Scientist: The target is a DNA 3'-5' helicase from Mytilus: MDVDQCLRMIEDKYDFKFKEKQEEFIKAIVQLNDTFITLPTGCGKSSIYFYLHEIFETLNEEKSSIVVISPLQALMLDQVQKLEKLSITSVVVGEIQKDKGVGQKISEGQFSIVFSSPEAALTSGMWRKSLTSGVFHDRVKAVVIDEAHCITECRCQVIESGRAGREVENQYLVFIIPVMT

The starting minibinder is: NMTSKEFGEKLGEKLRSKYGDILSEKQIKIIANIIKKDDFSDELIERLINEIKKSPGFMKGTVKALAKDNAEEMIAAIVAGAALAVEYSPPNQ

Co-folded model of the target and the binder:
């Protein structure tokens, strides 16, 4: 199955259409190229990585997961709620996670997408061990770094300050690092 | 064996050497300080530095992130993501 066929299957399953730029980014990611994405707010950066695990599963015929690092915990919880509506298994780890059993469930491979704070991923401890252990470790095909929130605050203040070289356009930054296992 | 302070200084020197015309001294110190907060093995540290060096797209994104008001939070996330990517990669990468 080629990438174009896979993308059409995803579109049919979730009832939407990828934009041309989103398809270009996905094709670069599946070719294992580190990918940096800048898109205007509301242009569907989340749609690029919501389906990556399923794209990798379809192309490689093996269970696949991704890790998403985000600096803002509230935004990660919002993303989990969106994914629940799509029936995509996901969870947030770090200080906000109160369920002691989540780490075990992660290492057993129960989640397709795991969101983590930078601290949880960097600090030697239970969350880092869960992320790097067991079945989940073997399933991770990409690490996503998502700058979900600060753009809105900067946009309003930047316009008033008149700072040289700053864009009025509101853009999200996403880094996607495909990994081989 | 390298202490966290020694690693931070060496990483700062390397960032300055490779990206000194793009990164400010404050940004270099933020990146180096974030990394030395963690008990990384020397092997993982070397692989992390090599991952940063291998990707022009990753460098461009890092520069754009550092131009934003939330640079410290974004650099922490970039470092965390790069460190995890090293953990998932085969040892000979």

All structures and outcomes here are model predictions, and experiments might disagree.

Does the first swap, Y to F at binder position 88, compromise recognition of the target?

Colleague: No, predicted recognition is about the same. In helix 5, either ring lies against target V67, L131, H137, V140, V143 and V179. Phenylalanine loses the hydrogen bond to L131's backbone, so that bond seems dispensable. The starting design remains the parent, our best so far.

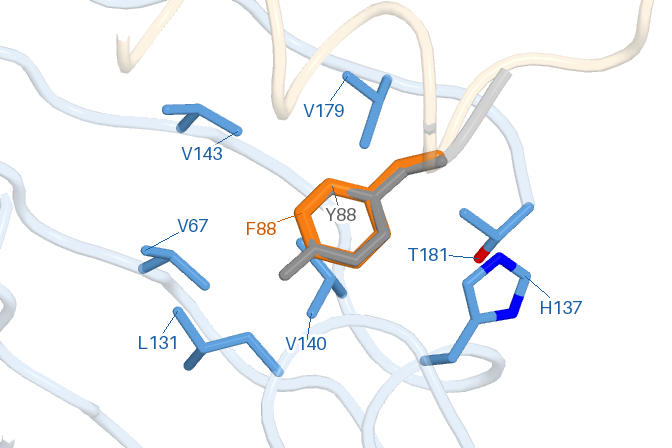
Y to F at position 88, old side chain gray and new orange, with target residues including L131, H137 and V143 in blue. Each close-up shows one of several predicted models, with close polar atoms joined by dashes; some don't hold up in repeat predictions, and the text doesn't count them.

Scientist: Were the binder to carry A to D at position 80, how would it fare?

Colleague: Likely worse than the parent. This helix 5 alanine rests on target P118 and L122. The variant has no reliable modelled placement, but burying a charge against those nonpolar residues is plausibly costly.

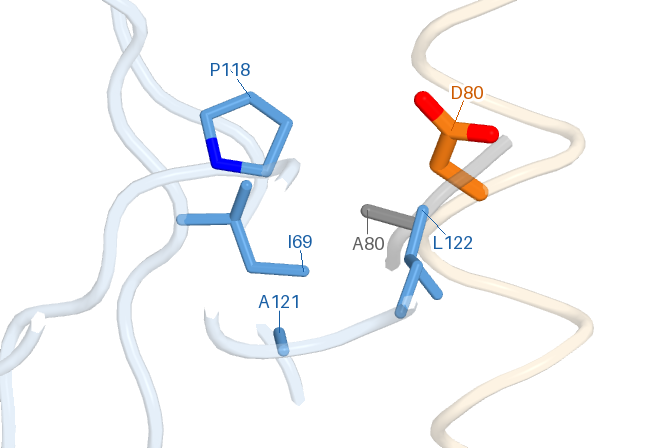
A to D at position 80, with target P118, A121 and L122.

Scientist: Would Y to R at position 88 make the binder better?

Colleague: Probably not; it looks worse. The predicted complex is too uncertain to read contacts from. Presumably arginine's charge suits the largely hydrophobic pocket around the tyrosine poorly.

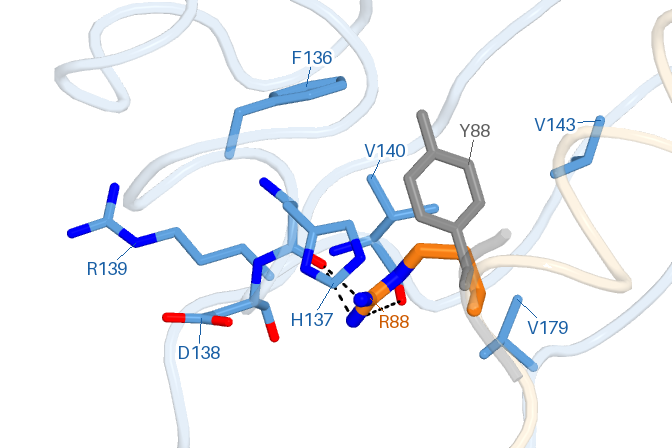
Y to R at position 88, with target H137, V140 and V143.

Scientist: Which way does D to Q at position 38 shift affinity?

Colleague: Upward; predicted affinity rises sharply, and this becomes the parent. Both loop residues touch target L122, so the gain may come from removing a charge beside a hydrophobic side chain. Elsewhere, binder K60, K64 and A77 pick up target F36, L173 and P118, respectively.

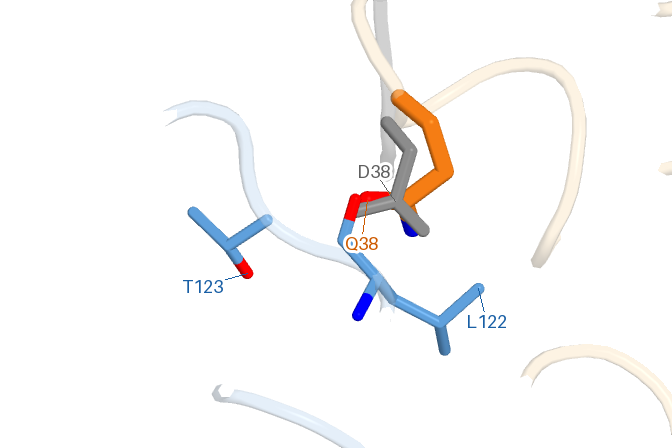
D to Q at position 38, with target L122 and T123.

Scientist: How does D to F at position 69 look for binding?

Colleague: Very promising: modelled binding improves greatly, and the swap is carried forward. The loop aspartate has no lasting contact, whereas phenylalanine meets target E147 and L173. It may help by covering that surface, or by removing a negative charge near E147. Helix 4 contacts also rearrange, with binder A65 gaining target F36 and F175 while binder F58 leaves the latter.

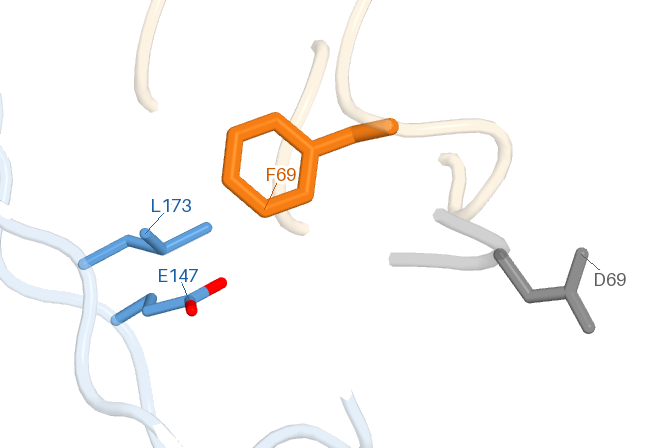
D to F at position 69, the old binder overlaid on the new pose, with target E147 and L173.

Scientist: Does S to L at position 89 compromise recognition?

Colleague: No, it is predicted to hold level. This loop position trades a hydrogen bond to the target's M180 backbone for nonpolar contact with V179, perhaps an even exchange. The parent keeps serine.

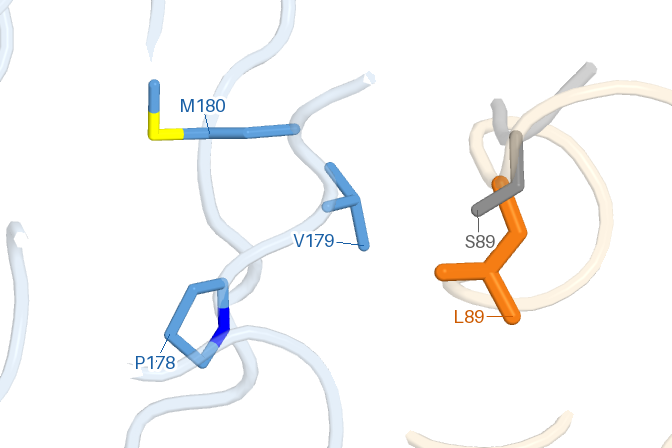
S to L at position 89, with target P178, V179 and M180.

Scientist: With P to L at position 90, how would the binder fare?

Colleague: Likely on par with the parent, which stays. The loop proline touches target T181, while leucine makes a backbone hydrogen bond to target H137. Binder S89 loses its bond to target M180, possibly offsetting that gain.

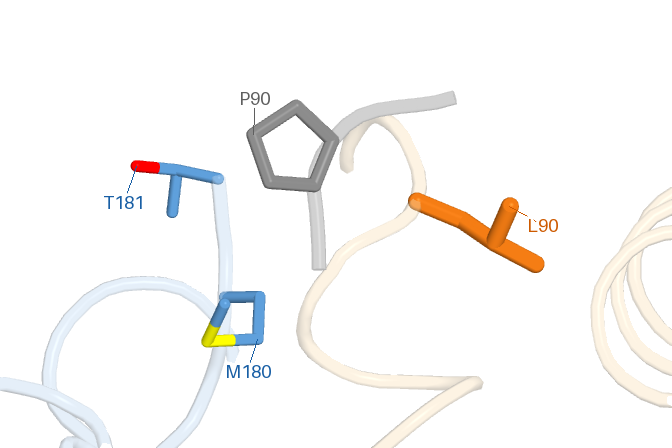
P to L at position 90, with target M180 and T181.

Scientist: Would Y to L at position 88 be an improvement?

Colleague: Probably not; it looks unchanged, so tyrosine stays. Leucine holds target T132, H137, V140 and V179 but gives up V67, L131 and V143. Taken with the phenylalanine and arginine rounds, this suggests hydrophobic character matters more here than a ring.

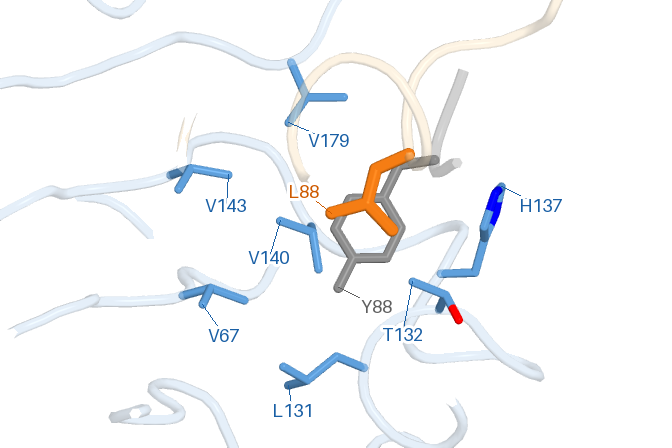
Y to L at position 88, with target L131, H137, V140 and V179.

Scientist: Predict how L to K at position 44 shifts affinity.

Colleague: Downward; affinity likely drops steeply. The helix 3 leucine only grazes target R128, and lysine finds no stable partner, so direct contacts explain little. Leucine may support the binder's fold, or the new positive charge may be unwelcome near R128.

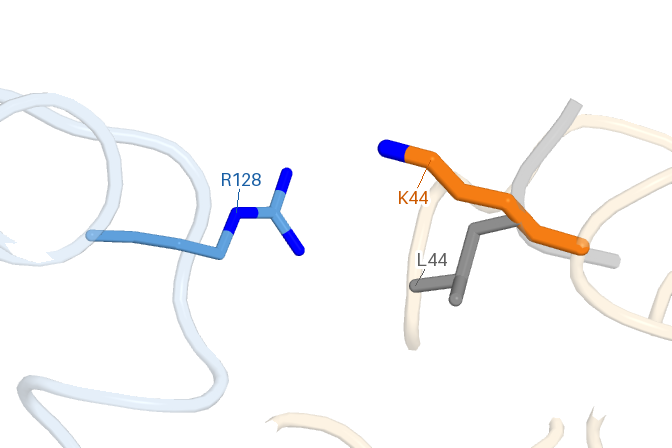
L to K at position 44, with target R128.

Scientist: How does A to V at position 83 look?

Colleague: Promising: predicted binding improves, giving a new parent. In helix 5, alanine just brushes target R128, while valine reaches target L122. Its extra methyl groups plausibly extend the hydrophobic cover around that leucine, though contacts also shift elsewhere.

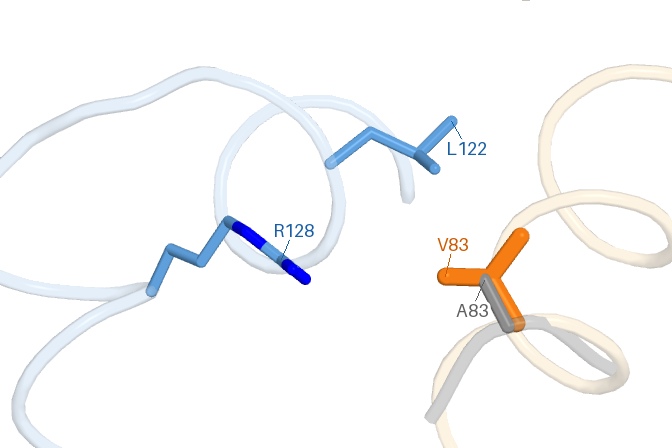
A to V at position 83, with target L122 and R128.

Scientist: Does F to G at position 40 compromise recognition?

Colleague: Yes, severely, in the prediction. The loop phenylalanine leans on target L122, and glycine has no side chain to replace it. The binder shifts, and its F58 and T62 lose target F36. The ring may therefore help seat the whole binder.

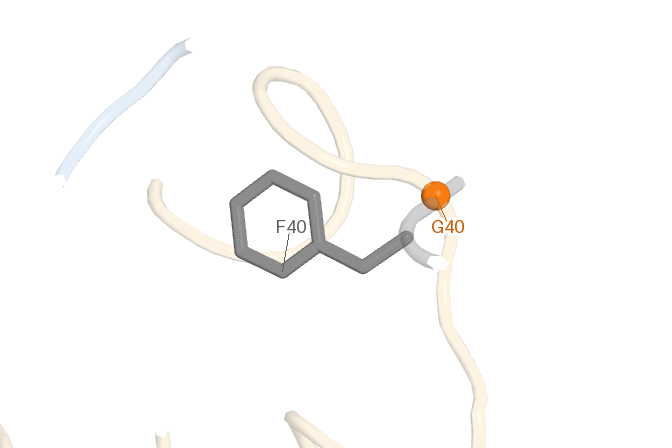
F to G at position 40, the old binder overlaid on the new pose, with no target residue near enough to draw.

Scientist: Were the binder to carry M to L at position 74, how would it compare?

Colleague: Likely on par, so methionine stays. Both helix 5 residues contact target P71 and E147, and leucine adds C150, while binder A77 loses target P118. The two similarly sized nonpolar side chains seem interchangeable.

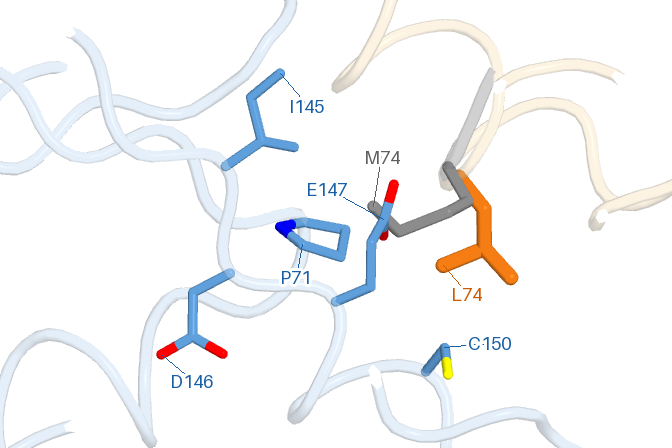
M to L at position 74, with target P71, E147 and C150.

Scientist: Would Q to W at position 38 make the binder better?

Colleague: Probably not; it looks worse. Tryptophan still touches target L122, but binder V79 loses its contact there. The bulky ring may crowd the site, whereas glutamine avoids both that bulk and aspartate's charge.

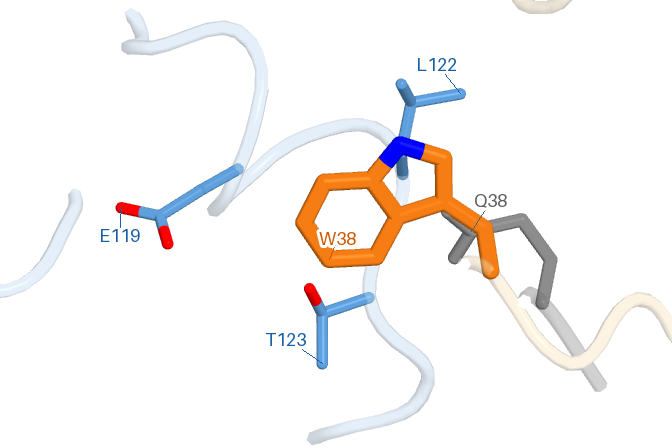
Q to W at position 38, with target E119, L122 and T123.

Scientist: In which direction does F to H at position 69 move affinity?

Colleague: Neither; affinity is likely unchanged, and the parent keeps phenylalanine. Histidine retains target E147 but loses L173 and F175. That suggests the earlier gain here owes more to removing aspartate, or to having a ring beside E147, than to those hydrophobic contacts.

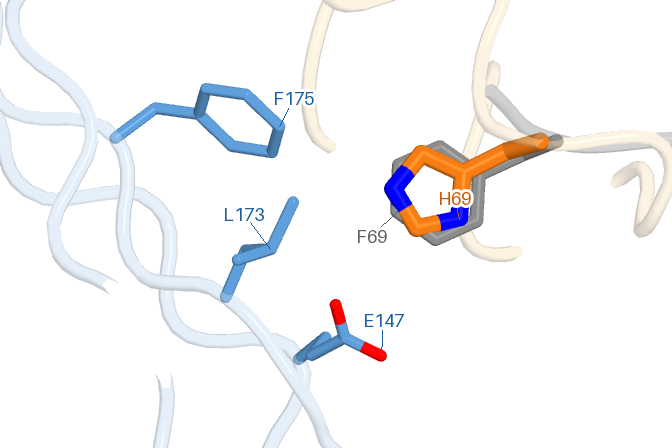
F to H at position 69, with target E147, L173 and F175.

Scientist: How does A to V at position 85 look for binding?

Colleague: Unremarkable, with computed binding about level. This helix 5 position keeps target I177 and adds V143, but binder K68 and P90 lose target L173 and T181, respectively. There seems to be room for valine without a net benefit, and alanine stays.

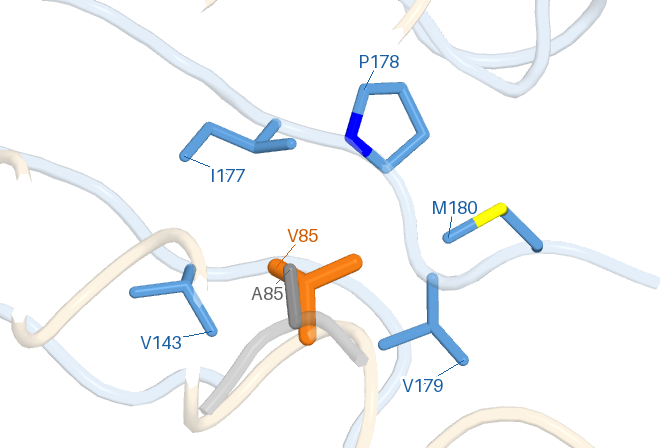
A to V at position 85, with target V143 and I177.

Scientist: Does T to L at position 62 compromise recognition?

Colleague: No, it is expected to be unaffected. Either helix 4 residue meets target F36, and the larger leucine finds no additional partner, which may be why. The parent stands.

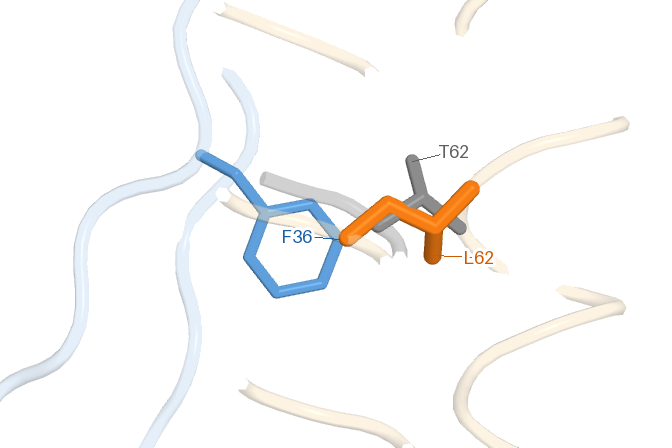
T to L at position 62, with target F36.

Scientist: How would the binder fare with V to I at position 79?

Colleague: Likely on par with the parent, so valine stays. Both touch target L122 from helix 5. Binder A76 and A80 slip off target P118, with no evident overall cost.

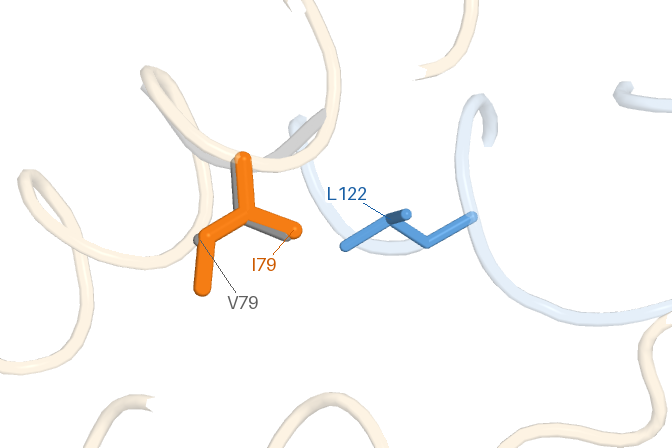
V to I at position 79, with target L122.

Scientist: Which variant ranks best overall?

Colleague: The one combining D to Q at position 38, D to F at position 69 and A to V at position 83, predicted to bind far better than the start: NMTSKEFGEKLGEKLRSKYGDILSEKQIKIIANIIKKQDFSDELIERLINEIKKSPGFMKGTVKALAKFNAEEMIAAIVAGAVLAVEYSPPNQ

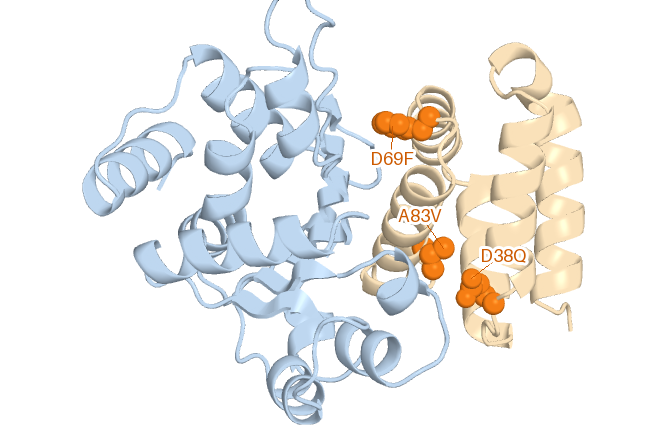
The whole final complex, target pale blue and binder pale orange, with side chains that differ from the start as orange spheres.

Scientist: What does this target want from a binder?

Colleague: The predictions favor snug, uncharged cover over target P118 and L122. On the binder, that means glutamine at 38, phenylalanine at 40, alanine at 80, valine at 83, and valine or isoleucine at 79. They also favor a ring such as phenylalanine or histidine at 69, beside target E147, and a sizeable hydrophobic residue at 88, against target H137, V140 and V179. Binder helix 4 covers target F36 and F175, and binder E87 forms a salt bridge with target R128, though no swap tests that bridge.

Modest nonpolar swaps at binder positions 62, 74, 85, 89 and 90 appear tolerated but add little. The predictions argue against aspartate at 38, 69 or 80, arginine at 88, tryptophan at 38 and glycine at 40. They also favor leucine over lysine at 44, even though it hardly meets the target.